A phenylalanine on a beta strand, with a methionine and a tryptophan nearby, marked the site that this nanobody addressed. The target was an (S)-ureidoglycine aminohydrolase cupin domain-containing protein from a Marinimicrobia bacterium.

Target sequence: MELTTLNMYSWPIWSCEVSEFPWTYSDKETCFILEGKVIVTTDHEEVTIGPGDFIVFPKGLSCRWRVLKPIRKHYSFE

Starting nanobody: DVQLVESGGGLVQPGGSLRLSCAYSGSSFRLLYVDWYRQAPGKERELVAGIVRLGANAADSTNYADSVKGRFTISRDSAKNTVYLQMNSLKPEDTAVYYCNALVFRGNQLYLYWGQGTQVTVSS

Predicted structure:
Amino acid sequence: MELTTLNMYSWPIWSCEVSEFPWTYSDKETCFILEGKVIVTTDHEEVTIGPGDFIVFPKGLSCRWRVLKPIRKHYSFE
Amino acid sequence: DVQLVESGGGLVQPGGSLRLSCAYSGSSFRLLYVDWYRQAPGKERELVAGIVRLGANAADSTNYADSVKGRFTISRDSAKNTVYLQMNSLKPEDTAVYYCNALVFRGNQLYLYWGQGTQVTVSS
Repeated sequence: MELTTLNMYSWPIWSCEVSEFPWTYSDKETCFILEGKVIVTTDHEEVTIGPGDFIVFPKGLSCRWRVLKPIRKHYSFE
Repeated sequence: DVQLVESGGGLVQPGGSLRLSCAYSGSSFRLLYVDWYRQAPGKERELVAGIVRLGANAADSTNYADSVKGRFTISRDSAKNTVYLQMNSLKPEDTAVYYCNALVFRGNQLYLYWGQGTQVTVSS
């Protein structure tokens, strides 16, 4: 068994103001939310995202982002 | 500490089936996603299938490499702390060591774990 430690705080930060937009993930994205509030709606569910959340968006996911409070997050793509 | 243990590999004839298991154990951790990879001799390790939940109580979201779509199914039994890879209609090109790969959050730190691998051999 092999173990790698990842430092999510060294990942780049993305920020977004209040807005609404569609998005399709061409690659899996792992996110750690620092600030904000977002509702992500998919064909099957609606997920509310806020500070302290980890979210992994699978490759191929189509969704709609509704940014209710300006968001800041660390992120990493595969 | 978190442990990942693959099992279920073996020798099977073309057209046969195998079910691989990735059992995870440990305390005070959150499993973020699980992927299956495979590596054939002399080739690069490649993603086979992955499973993730977007939100609490959400259904699992799955994805597959094109080469295995319709033949392989990834699933999760959270009560048994196990992720499965059901492999049907096996072909000689599926011969490889299969690895369980997991992203885990524990103690305010992210860890990427690789299991030791389980051999799958598809041969006449």

Every structure and outcome described here was computed, and none was confirmed by experiment. Residues are numbered sequentially along each chain, without an antibody numbering scheme.

In the starting model, the binder's CDR3 ran alongside the target's N-terminal segment, with binder L110, L112 and framework W114 making backbone hydrogen bonds to target L6, T4 and E2. The phenylalanine, target F54, met binder L32, F105 and L110. In CDR1, binder Y33 and D35 faced target K28 and E78, while in CDR2, binder V52 and L54 covered a patch that included target V47, V56, F57 and P58. Each trial applied one or two swaps to the best design so far.

## Trial 1: Y33->N + L54->T

The predicted effect of Y33->N + L54->T was to weaken binding. Binder Y33 had rested against target K28 and V56 and hydrogen-bonded to E78; asparagine kept V56 and bonded to K28 instead. Binder T54 retained target V47 and added I55, but lost the leucine's reach to E45 and F57. Both swaps removed nonpolar surface, so either could have been responsible. The starting design was kept.

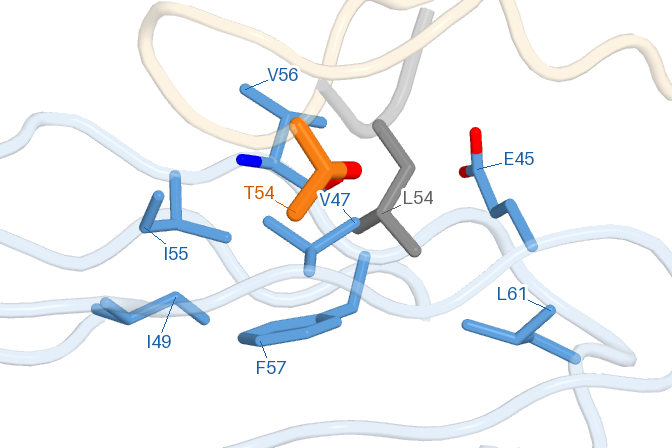
L54->T near target E45, V47, I55 and F57, with the old side chain in gray, the new one in orange and target residues in blue. Each close-up shows one of several predicted models, with close polar atoms joined by dashes; only those that persist from model to model count as bonds in the text.

## Trial 2: L110->R

For L110->R, predicted affinity was far lower than that of the best design so far. The leucine had nestled among target M8, W11 and F54, whereas the arginine variant could not be placed reliably on the target. A likely reason was the cost of stripping water from a charged group to fit it among nonpolar side chains. Leucine stayed.

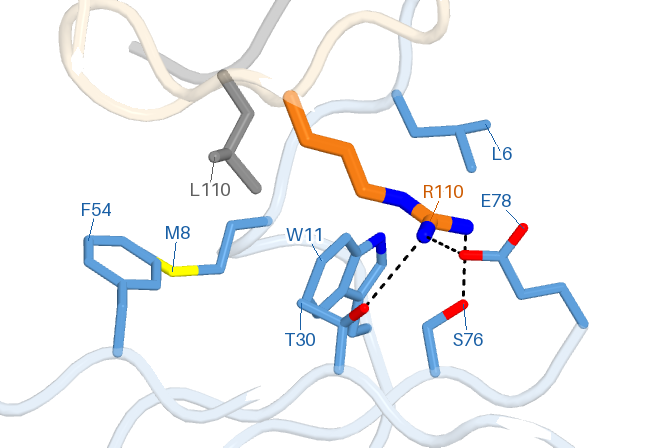
L110->R among target L6, M8, W11 and F54.

## Trial 3: L112->E

The L112->E variant was expected to bind much less strongly. Binder L112 had paired its backbone with target T4, and no dependable complex emerged with glutamate. Since glutamate could in principle make the same backbone bond, its side chain was the likelier problem, perhaps through repulsion from target E78. The swap was dropped.

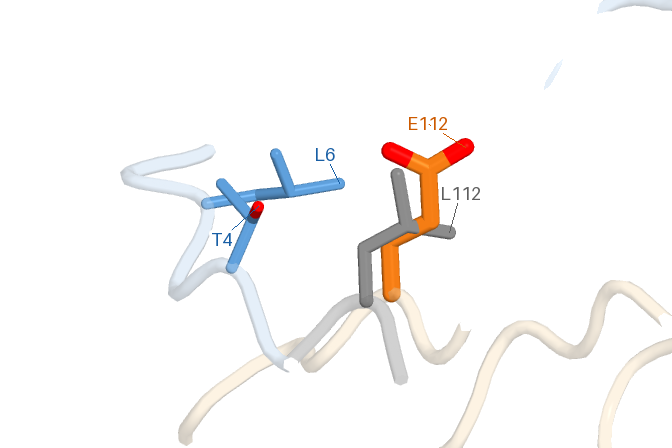
L112->E beside target T4 and L6.

## Trial 4: Y113->V

With Y113->V applied, modelled binding was enhanced. Valine touched target M1 and L3 just as tyrosine had, and binder L103 gained a contact with target T30. Beta-branched residues favor an extended backbone, so valine may have steadied the stretch of CDR3 paired with the target's strand. V113 was carried forward.

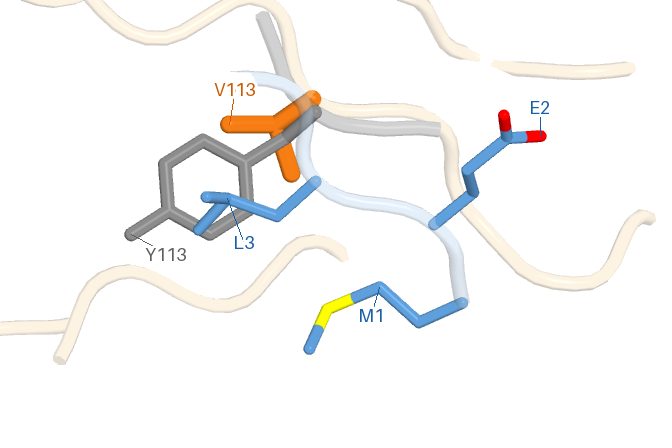
Y113->V beside target M1, E2 and L3.

## Trial 5: L110->Y + Y111->K

By the prediction, L110->Y + Y111->K was a large loss for binding. Binder L110 had occupied the hollow by target F54, and binder Y111 had lain across target L3 and T5. The variant had no well-defined binding position. Crowding by the new ring and loss of the old ring's flat surface were both plausible causes, and neither swap was kept.

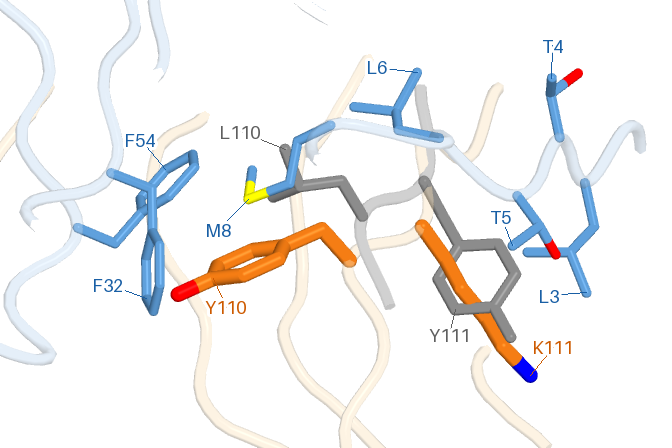
L110->Y + Y111->K near target L3, T5, L6, M8 and F54.

## Trial 6: Y33->D + Q109->L

Y33->D + Q109->L brought a severe predicted impairment. Binder Y33 had contacted target K28, V56 and E78, while binder Q109 had touched target T5 and hydrogen-bonded to the backbone of L6. The new complex was too uncertain to interpret. Aspartate may have concentrated too much negative charge near target E78 and binder D35, and leucine lacked glutamine's polar amide. Both swaps were discarded.

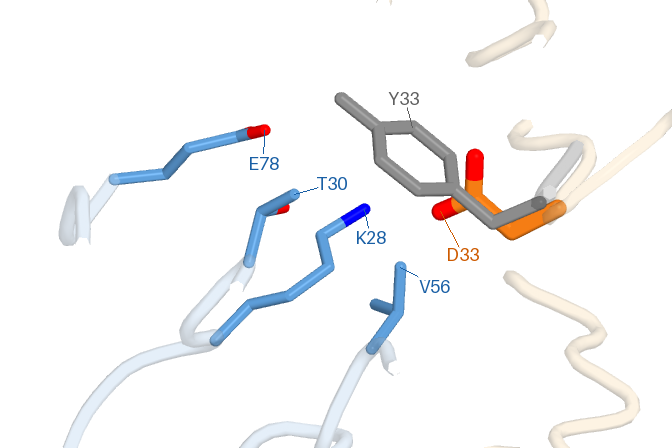
Y33->D, with the variant laid onto the earlier design's pose, near target K28, T30, V56 and E78.

## Trial 7: Y33->F + A58->S

What Y33->F + A58->S did to computed binding was strengthen it. Binder F33 kept the ring against target K28 and V56 but gave up the hydrogen bond to E78. Binder S58 formed a hydrogen bond to target E45, which alanine had only grazed. One polar bond was thus exchanged for another, and this trial alone could not divide the credit. Both swaps were carried forward.

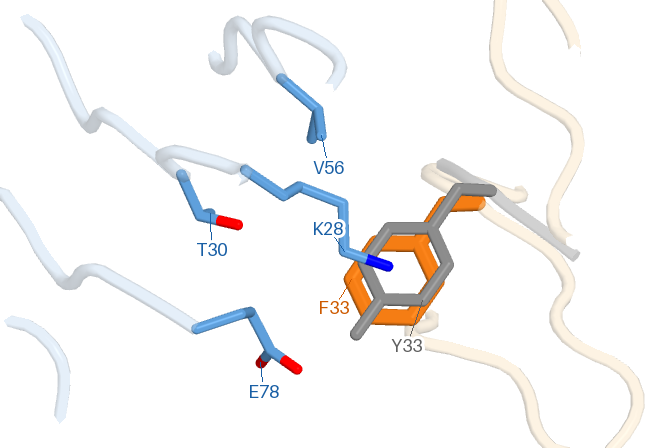
Y33->F near target K28, T30, V56 and E78.

## Trial 8: F105->L

The F105->L variant had higher predicted affinity than the best design so far. Leucine preserved the contact with target F54, and binder L32 shifted its contact from target F54 to V56. The smaller side chain may have let CDR1 and CDR3 settle more comfortably around the target's ring. L105 was adopted.

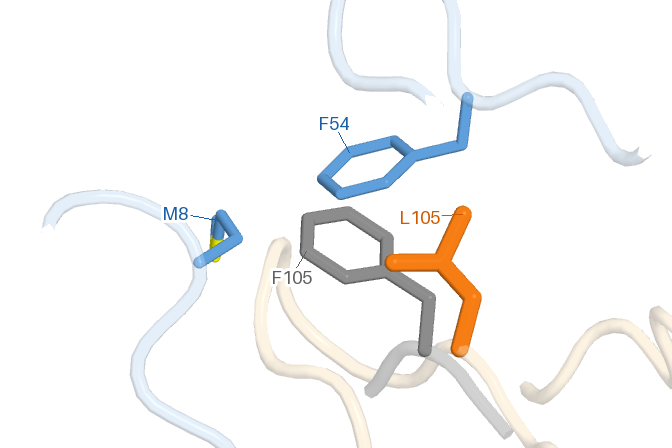
F105->L beside target M8 and F54.

## Trial 9: S58->A

The S58->A variant was predicted to bind about as strongly as the best design so far. Returning to alanine removed the hydrogen bond to target E45, apparently at little cost, perhaps because water could satisfy the same groups. This pointed to Y33->F as the likely source of the gain in trial 7. S58 remained in place.

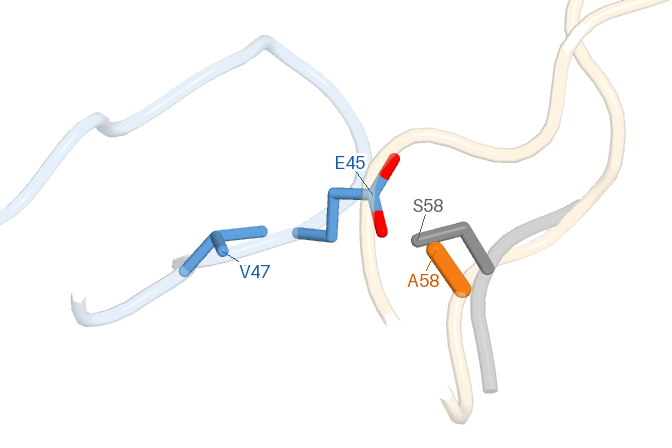
S58->A near target E45 and V47.

## Trial 10: V52->L + L112->K

With V52->L + L112->K in place, predicted binding was enhanced. Binder L52 kept target V56 and P58 and extended to K28. Binder K112 retained the backbone bond to target T4 and the packing against L6, and added a salt bridge to E78. Binder F33 also reached target E78, and binder L54 reached target I55.

Lysine plausibly suited its position because its carbon chain could pack while its tip met an opposite charge, which also fitted the result with glutamate in trial 3. The two contributions were not separated, and both swaps were carried forward.

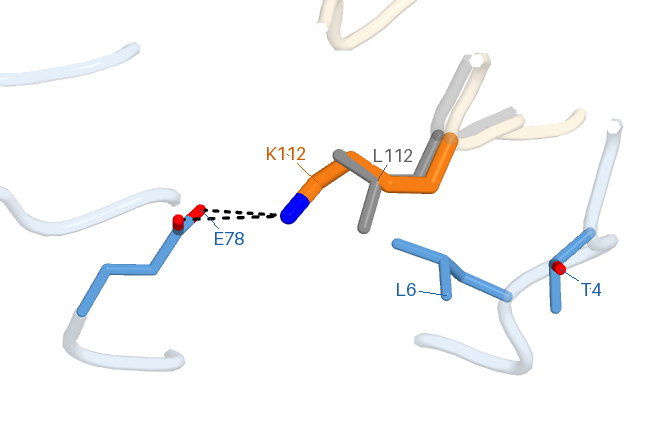
L112->K with target T4, L6 and E78.

## Trial 11: L52->I + L54->S

In the model, L52->I + L54->S amounted to a large loss for binding. Isoleucine kept the same target partners, K28, V56 and P58. Serine, however, merely brushed target V56, where binder L54 had covered target E45, V47, I55 and F57. Uncovering that largely hydrophobic patch was the likelier cause, although isoleucine's different branching could have contributed. Both leucines stayed.

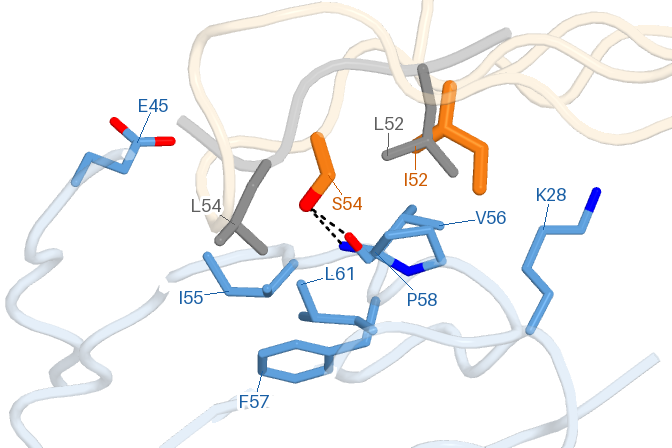
L52->I + L54->S near target K28, E45, I55, V56, F57 and P58.

## Trial 12: L52->Y + L105->M

L52->Y + L105->M produced a severe impairment in computed binding. Binder Y52 touched only target P58, losing K28 and V56, and binder F33 lost target E78. Binder M105 kept target F54 and added M8. The losses suggested that the tyrosine ring fitted poorly where leucine had been, though the methionine's share was unknown. Neither swap was retained.

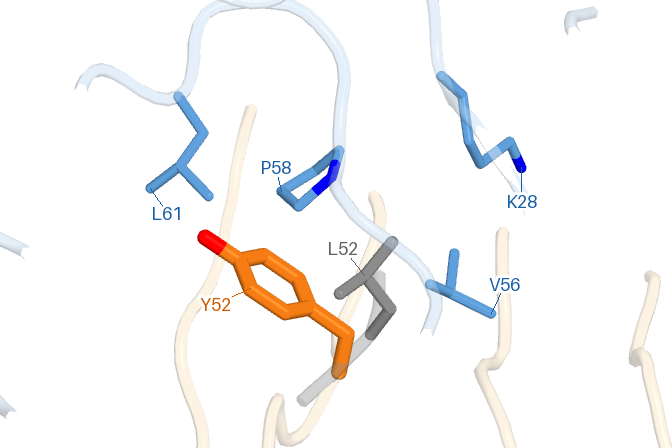
L52->Y near target K28, V56, P58 and L61.

## Trial 13: L105->Y

The modelled effect of L105->Y was to weaken binding. Tyrosine still lay against target F54, but binder L32 switched back from target V56 to F54, and binder Q109 lost its hold on target T5 and L6. Together with trial 8, this suggested that an aromatic ring here disturbed its neighbors while offering no new contact. L105 was kept.

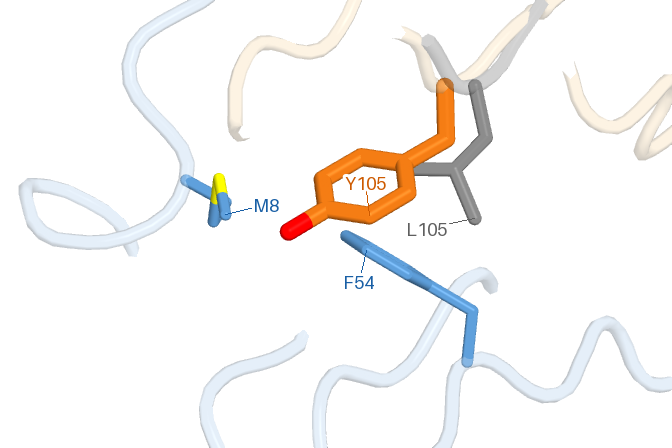
L105->Y beside target M8 and F54.

## Trial 14: S58->A + L110->F

For S58->A + L110->F, expected affinity fell far below that of the best design so far. Alanine again lost the bond to target E45. Binder F110 kept the leucine's contacts and added target M8, T30 and C31, while binder L52 lost target V56. Because S58->A alone had made little difference, phenylalanine was the probable cause, and its extra contacts may have reflected crowding. The pair was set aside.

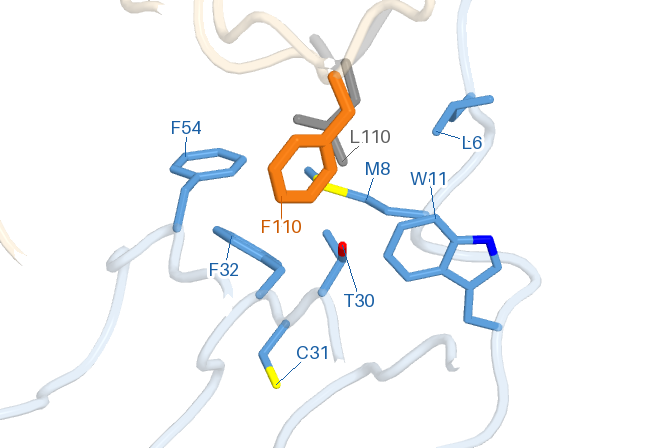
L110->F among target L6, M8, W11, T30, C31 and F54.

## Trial 15: L52->F

The L52->F variant was computed to bind much less strongly. Like tyrosine before it, phenylalanine held target P58 but lost K28 and V56; binder S61 also lost target P58. This single swap suggested that ring bulk, even without a hydroxyl, was enough to spoil the fit. L52 stayed.

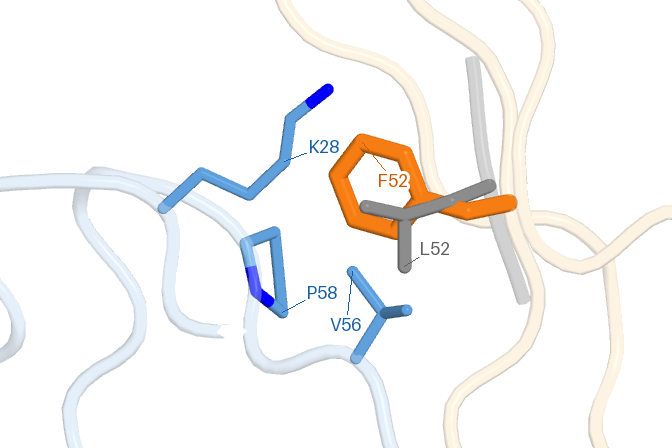
L52->F near target K28, V56 and P58.

## Trial 16: N108->V + L110->F

With N108->V + L110->F applied, predicted binding was greatly reduced. Binder position 108 was peripheral in both forms, with asparagine skimming target M8 and F54 and valine only M8. Binder F110 again added target M8 and T30. The contacts showed no obvious defect, but a second large loss involving this ring supported the idea that it was too bulky. Both swaps were dropped.

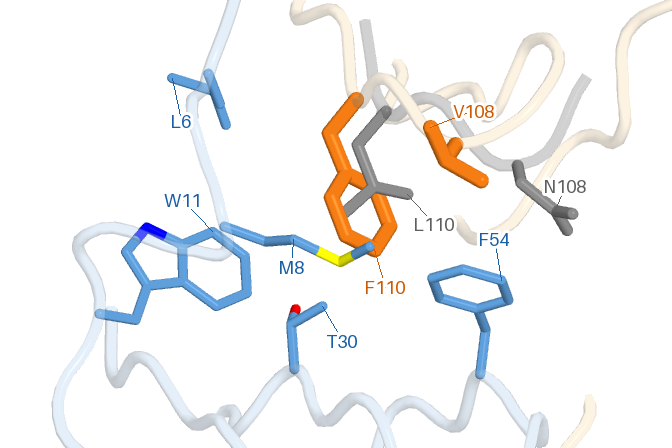
N108->V + L110->F near target L6, M8, W11, T30 and F54.

## Trial 17: K112->L + V113->Y

Judged by the prediction, K112->L + V113->Y was a loss for binding. Restoring these starting residues preserved contacts with target M1, L3, T4 and L6 but removed the salt bridge to E78. Binder F33, L52 and L54 also lost target E78, K28 and I55, respectively. The result agreed with trials 4 and 10 without isolating either position, and K112 and V113 were retained.

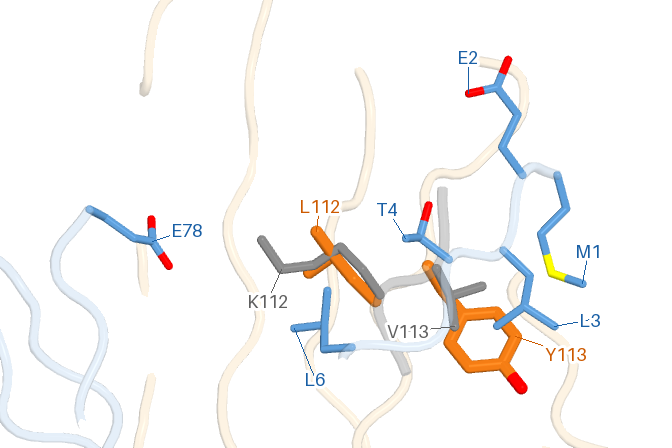
K112->L + V113->Y along target M1, L3, T4, L6 and E78.

## The resulting design and the site's preferences

The best design overall came from trial 10 and carried Y33->F + V52->L + A58->S + F105->L + L112->K + Y113->V. It was predicted to bind far better than the start, with a confidently modelled interface.

Final nanobody: DVQLVESGGGLVQPGGSLRLSCAYSGSSFRLLFVDWYRQAPGKERELVAGILRLGANSADSTNYADSVKGRFTISRDSAKNTVYLQMNSLKPEDTAVYYCNALVLRGNQLYKVWGQGTQVTVSS

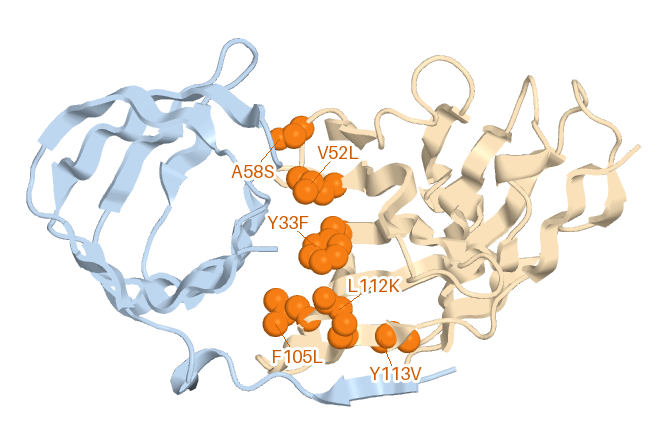
The whole final complex, with the target in pale blue, the binder in pale orange and side chains that differ from the start as orange spheres.

The predictions favored a binder whose backbone paired with the target's N-terminal segment through positions 110, 112 and 114. Along that stretch, they preferred leucine at 110 against target W11 and F54, lysine at 112 toward target E78, and compact valine at 113. Elsewhere on the binder, they favored phenylalanine at 33 over target K28 and V56, and leucines at 52, 54 and 105 for the hydrophobic surface running from target F54 to P58. Serine and alanine served about equally at binder position 58.

The predictions argued against aromatic rings at binder positions 52, 105 and 110, arginine at 110 and glutamate at 112. Small polar residues at 33 and 54 also fared poorly, although they were tested only in pairs. Overall, the modelled site favored nonpolar side chains of matching size, with a positive charge placed where it could reach target E78.